Engineer: The starting design is a 73-residue helical minibinder, and its target is a Rho termination factor N-terminal domain-containing protein from Bacillales.

Target sequence: MEYMDIKKIVDWLGADGARAGMRHSKRLTLNELFKIASGLGIKYKSKIKRNELIDLLILQFDKRIEKNIEELGAMNAADLAEYLDRTGCSKEEIIELLESNGFIYKKSESRASLIRHAADQISGVGLFKRIARNTHEQ

Starting binder: DEEEEEEEEEIEEMSEEELDIILEILYPVLIPKMEEMVEKGLEDEYVEMLKAKEKGDKRETVRIIRKIIKALQ

How does it sit?

Analyst: The model finds no reliable placement for it on the target. All structures and outcomes here are computed predictions, untested by experiment. Each round changes the template, meaning the best binder so far, and is compared with it.

Engineer: The first round pairs M14K, in a loop, with I25T, in helix 2. Neither old residue has a known partner. What happens?

Analyst: The pair comes out behind in the prediction and is dropped. The placement stays uncertain, so contacts cannot explain why.

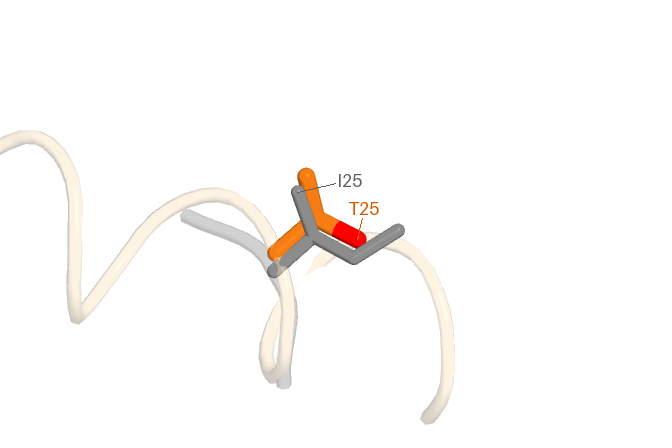
I25T, with the old binder laid onto the new pose and no target residue near enough to draw; close-ups show old side chains in gray, new ones in orange and target residues in blue. These views use one predicted model apiece and draw its polar contacts as dashes; the text follows the consensus of the predictions, so the two can differ.

Engineer: What about I25K with I69F, in helix 4, again with no known contacts?

Analyst: Predicted affinity is lower, still without a dependable pose. Both rounds make binder position 25 polar, which may be costly, but neither tests that alone.

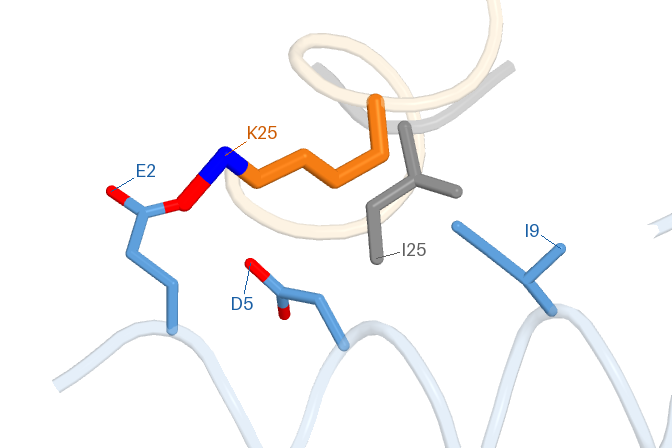
I25K, with the old binder laid onto the new pose, near target Glu2, Asp5 and Ile9.

Engineer: E7D shortens an acidic side chain in helix 1, which has no defined partner either.

Analyst: It comes out ahead in the prediction and becomes the template. The binder now has a credible pose, with Asp7 grazing target Trp12. So light a touch hardly explains the gain.

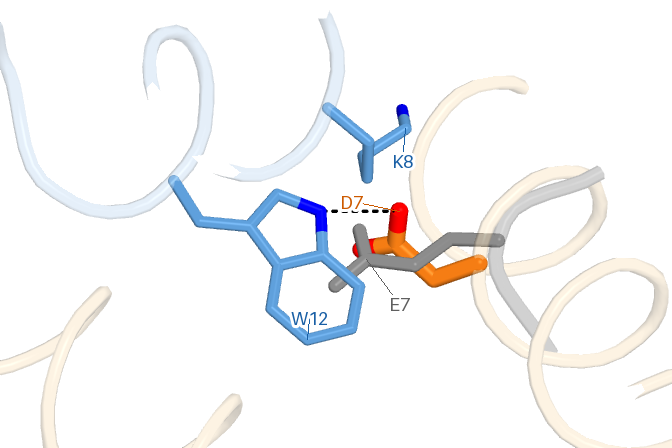
E7D, with target Lys8 and Trp12.

Engineer: Lys70, in helix 4, makes no consistent contact with the target. What does K70R do?

Analyst: Predicted affinity is essentially unchanged, so lysine stays. Arginine finds no lasting partner either.

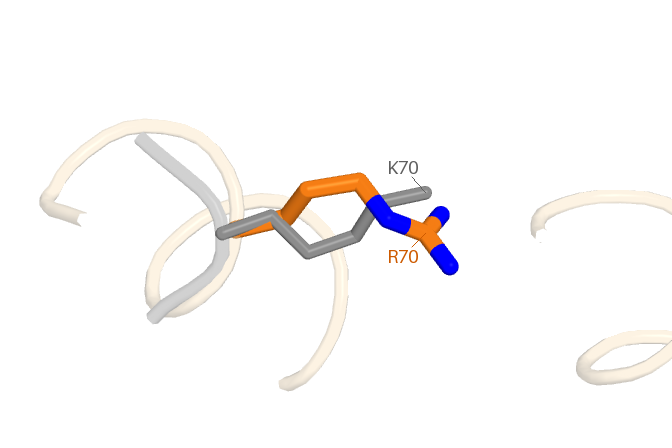
K70R, with no target residue near enough to draw.

Engineer: And I69A, trimming a side chain that rests against target Leu13?

Analyst: The prediction is level, and the template stands. Ala69 lies against target Trp12 instead. Binder Asp7 meets target Lys8, but it and binder Glu3 approach the like-charged target Asp11, and binder Pro28 leaves target His24. These shifts may cancel out.

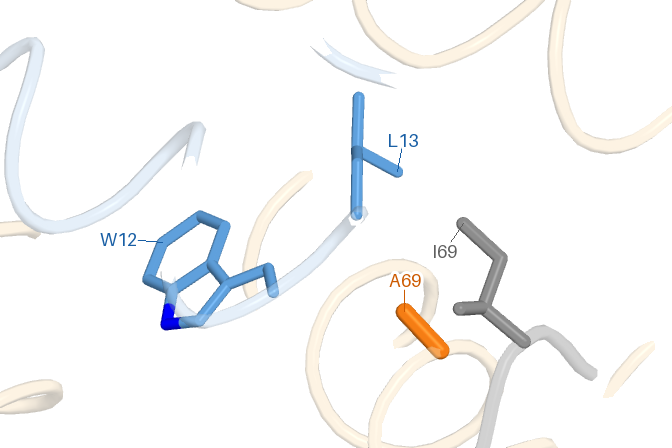
I69A, with target Trp12 and Leu13.

Engineer: Next come E13K in helix 1 and P32M in helix 2. Neither old residue holds a steady contact.

Analyst: Predicted affinity is higher, and both are kept. Met32 reaches target Ala20 and binder Ile21 picks up target Met1, while Lys13 has no regular partner. Methionine offers more nonpolar reach and suits a helix better than proline, though the credit could belong to either change.

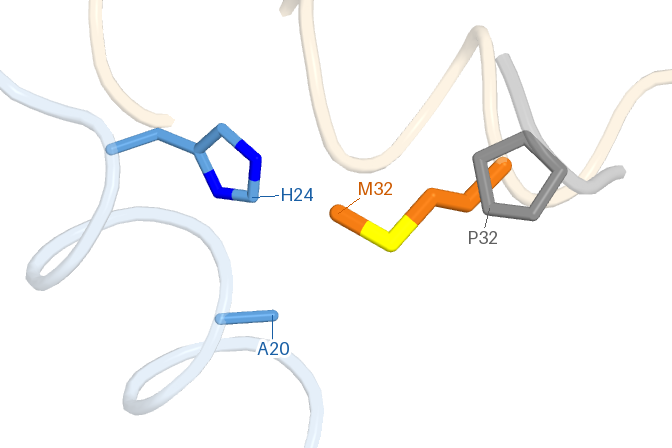
P32M, with target Ala20 and His24.

Engineer: E17Q and E24Q remove charges from helix 2. Glu17 only brushes target Met1. Glu24 lies against target Ser25 and Arg27, hydrogen bonds to Ser25 and the backbone of Lys26 and Arg27, and forms a salt bridge with Arg27.

Analyst: This variant falls behind in the prediction. Gln24 merely leans on target Arg27, and Gln17 has no steady partner. The binder's Asp7, Asp20 and Ile21 also lose contacts. An acid probably suits this basic target loop better, although the changes are not separated.

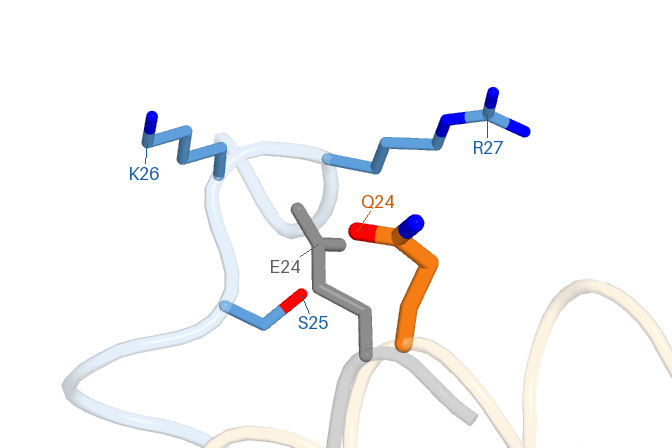
E24Q, with target Ser25, Lys26 and Arg27.

Engineer: Now I21T joins I69A. Ile21, in helix 2, touches target Met1, Met4, Arg27 and Leu28, and Ile69 touches target Leu13.

Analyst: Together they come out ahead in the prediction and enter the template. Thr21 retains only target Arg27, and Ala69 moves to target Trp12. Binder Lys70 gains a salt bridge with target Asp11, though Met32 loses target Ala20 and some like charges draw closer. Smaller side chains may let the helices settle differently. I69A alone was neutral on an earlier template, which hints at a role for Thr21 without establishing it.

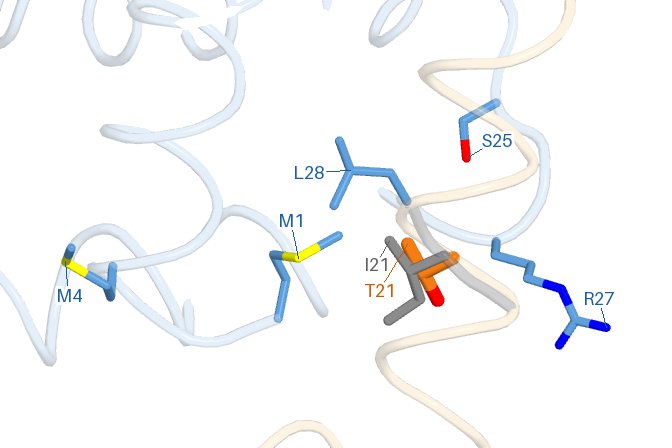
I21T, with target Met1, Met4, Ser25, Arg27 and Leu28.

Engineer: How about D20P and L26K, both in helix 2? Asp20 lies along target Arg27 and forms a salt bridge with it, while Leu26 nestles against target Trp12 and Leu13.

Analyst: Predicted affinity is much lower, and the binder no longer has a reliable pose. Proline can disrupt the helix, and lysine brings a charge into a hydrophobic patch. Either could be responsible.

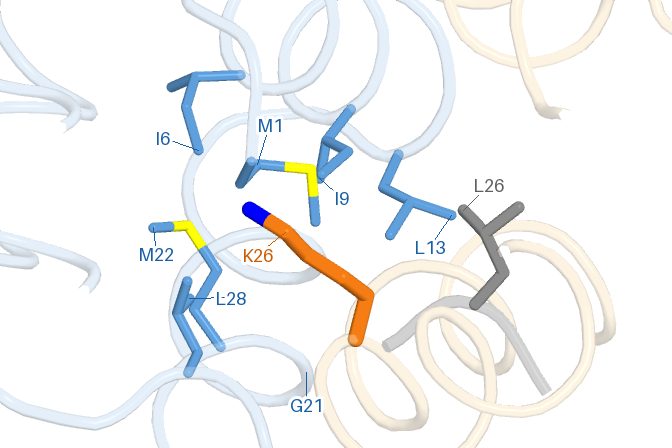
L26K, with the variant laid onto the earlier design's pose, near target residues including Ile9, Leu13, Met22 and Leu28.

Engineer: Then P28I with R66A. Pro28, in helix 2, contacts target His24, and Arg66, in helix 4, contacts target Trp12.

Analyst: The pair raises predicted affinity and is carried forward. Both new residues keep the same partners. Binder Thr21 adds target Leu28 and binder Ile22 adds target Met4, although Lys70 loses its salt bridge and Glu17 nears target Glu32. Removing proline may regularize helix 2, and alanine may fit more easily beside the tryptophan, but their shares are unknown.

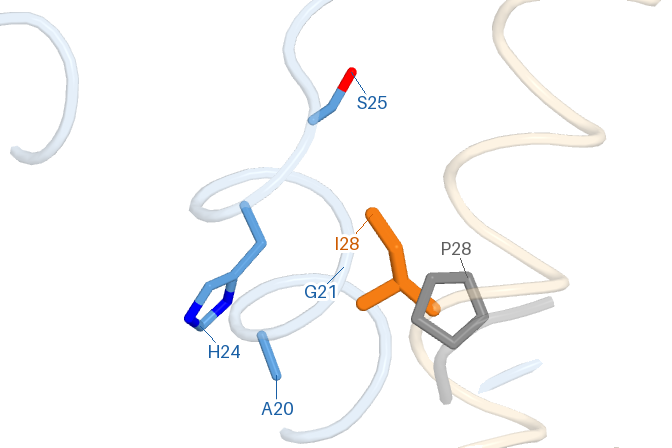
P28I, with target Ala20, Gly21, His24 and Ser25.

Engineer: Asp20 still rests on target Arg27. What does D20H give?

Analyst: There is no real change in predicted affinity, so it is not adopted. His20 holds the same contact, while binder Glu17 swaps its proximity to target Glu32 for a salt bridge with Arg27. Position 20 apparently does not need a negative charge.

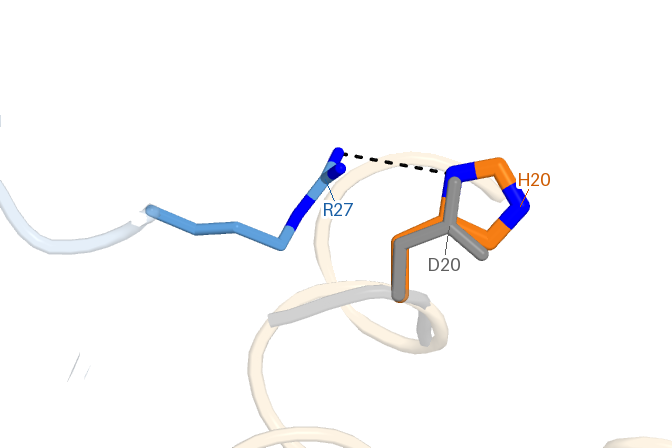
D20H, with target Arg27.

Engineer: Consider E24S and L26H. Glu24 hydrogen bonds to the target loop from Ser25 to Arg27, and Leu26 sits against target Trp12 and Leu13.

Analyst: The design comes out far behind in the prediction, with no trustworthy placement. Serine is probably too short to span the loop, and histidine too polar for leucine's spot. The loss cannot be divided between them.

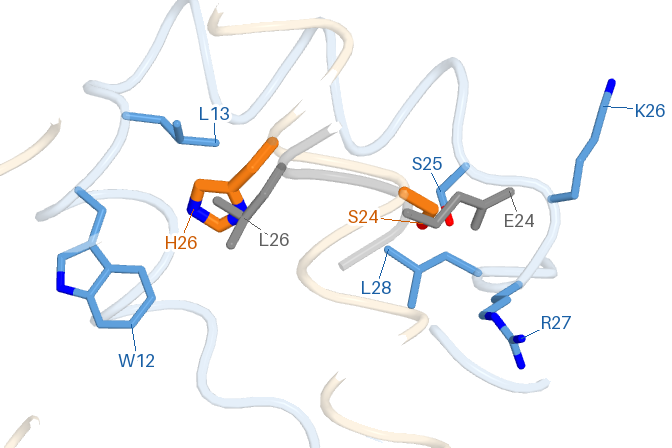
E24S and L26H, with target Trp12, Leu13 and Ser25 through Leu28.

Engineer: K70R returns, now that Lys70 touches target Trp12. How does it fare?

Analyst: It ties with the template in the prediction, and lysine remains. Arg70 forms a salt bridge with target Asp11 but also approaches the positive target Lys8, so attraction and repulsion may balance.

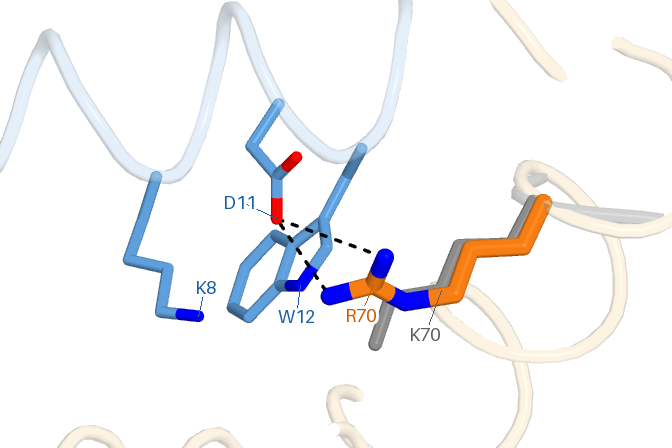
K70R, with target Lys8, Asp11 and Trp12.

Engineer: V62W enlarges a helix 4 residue that lies against target Trp12.

Analyst: Predicted affinity is sharply lower. Trp62 still touches that tryptophan, and binder Gln73 now packs there too. However, binder Asp7 loses its hydrogen bond and packing with it, and binder Glu10 leaves target Lys8. The bulky ring likely crowds helix 1 away from the target.

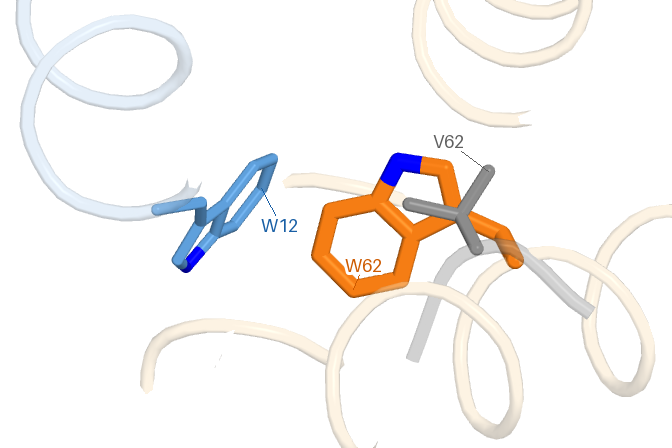
V62W, with target Trp12.

Engineer: What of I22L with E24Q? Ile22, in helix 2, contacts target Met4 and Ile9, and Glu24 grips the target loop as before.

Analyst: They come out behind in the prediction. Leu22 keeps target Ile9 but trades Met4 for Trp12. Gln24 preserves the hydrogen bonds this time, so glutamine can make them. The cost may lie in leucine's different shape or in the missing negative charge, a feature of both rounds with E24Q.

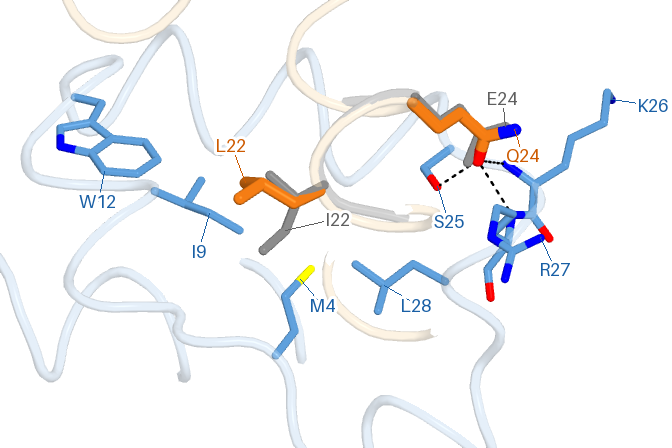
I22L and E24Q, with target Met4, Ile9, Trp12 and Ser25 through Leu28.

Engineer: E17D now accompanies D20H. Glu17 is near the like-charged target Glu32, and Asp20 is on target Arg27.

Analyst: Predicted affinity holds about steady, and neither is kept. Asp17 skims target Arg27, His20 rests on it, and binder Thr21 gains a hydrogen bond to it. This edge of the interface seems to accept several arrangements.

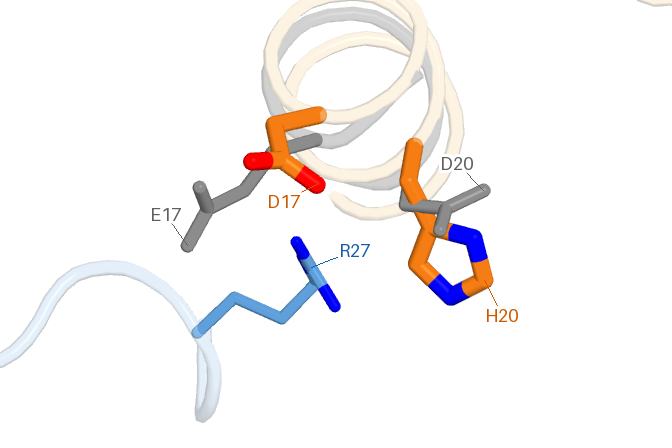
E17D and D20H, with target Arg27.

Engineer: And E10A with D20L? Glu10, in helix 1, touches target Lys8 but is close to the acidic target Asp5. Asp20 again starts on target Arg27.

Analyst: The variant is neither ahead nor behind in the prediction. Both new residues keep the packing, and the repulsion from target Asp5 disappears. Binder Met14 reaches target Trp12, Glu18 reaches target Met4, and Glu17 pairs with target Arg27. These added contacts bring no evident benefit.

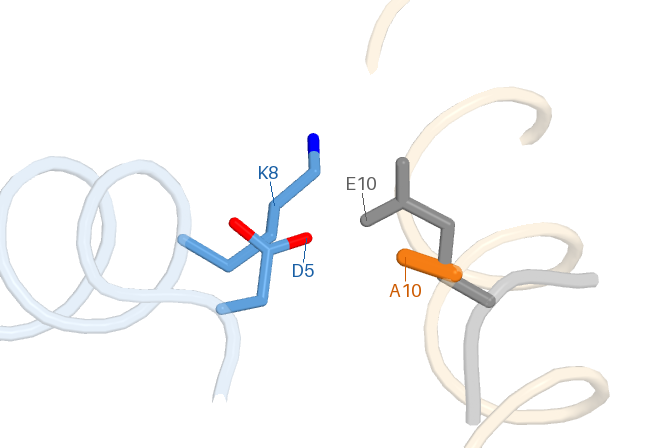
E10A, with target Asp5 and Lys8.

Engineer: E10S and D20Q put neutral polar residues at those same sites, beside target Lys8 and Arg27.

Analyst: Again predicted affinity is about the same, and the template stays. Ser10 touches target Lys8, binder Gln20 and Thr21 hydrogen bond to target Arg27, and binder Met14 meets target Trp12. New hydrogen bonds may gain little here if they simply replace bonds to water.

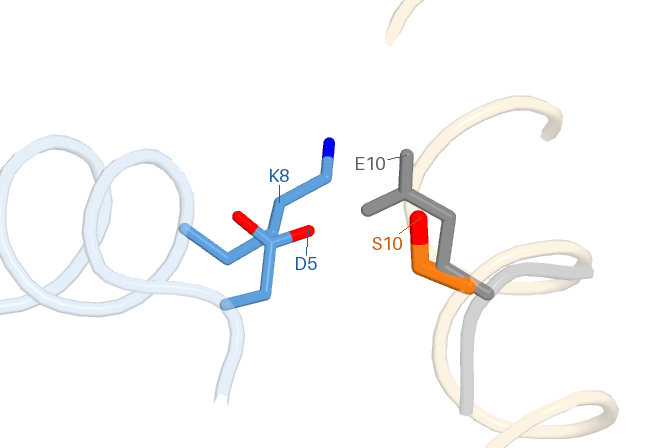
E10S, with target Asp5 and Lys8.

Engineer: L26F and V29L enlarge neighboring side chains on helix 2. Leu26 contacts target Trp12 and Leu13, and Val29 contacts target Leu13 and Gly17.

Analyst: The pair lands well behind in the prediction. Phe26 keeps both partners, but Leu29 loses target Gly17, and binder Met32 loses target His24. Extra bulk at either position may hold the helix off a closely fitting surface.

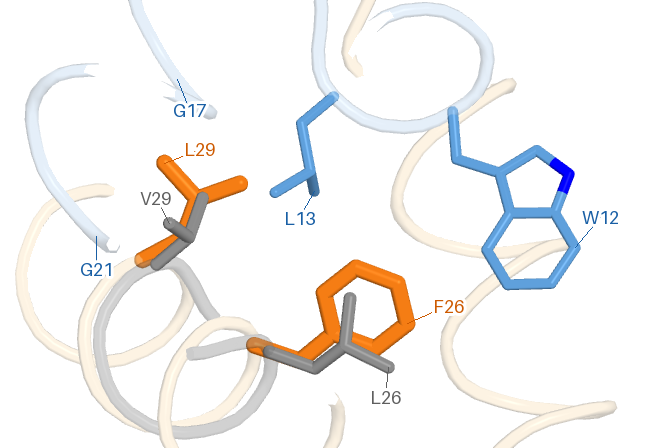
L26F and V29L, with target Trp12, Leu13, Gly17 and Gly21.

Engineer: Which design is best overall?

Analyst: It is the template carrying E7D, E13K, I21T, P28I, P32M, R66A and I69A. Its predicted affinity is far higher than that of the start, and its interface is modelled with confidence.

Final binder: DEEEEEDEEEIEKMSEEELDTILEILYIVLIMKMEEMVEKGLEDEYVEMLKAKEKGDKRETVRIIAKIAKALQ

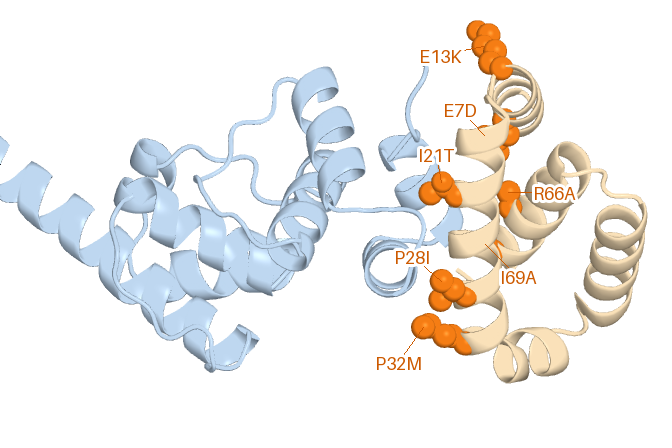
The whole final complex, with the target in pale blue, the binder in pale orange and side chains that differ from the start as orange spheres.

Engineer: So what does this target want from a binder?

Analyst: The predictions favor a snug nonpolar face on helix 2. Binder Ile22 and Ile25 meet target Met4, Leu26 covers target Trp12 and Leu13, and Val29 fits against target Leu13 and Gly17. Binder Ile28 and Met32, both replacing prolines, extend this face to target His24 and Ala20.

Target Trp12 is a focal point, surrounded also by binder Asp7, Ile11, Val62, Ala66 and Lys70, and compact residues seem to suit positions 62 and 66. On the polar side, the predictions favor aspartate at binder position 7, which pairs with target Lys8 and hydrogen bonds to Trp12. They also favor glutamate at 24 for the target loop from Ser25 to Arg27, with a small threonine at 21 beside it. Binder positions 10 and 20 tolerate varied side chains, and 70 accepts lysine or arginine.

Tryptophan at binder position 62 is the clearest thing to avoid. Paired changes also argue against polar residues at 25 or 26, extra bulk at 26 and 29, proline at 20, and giving up the acid at 24.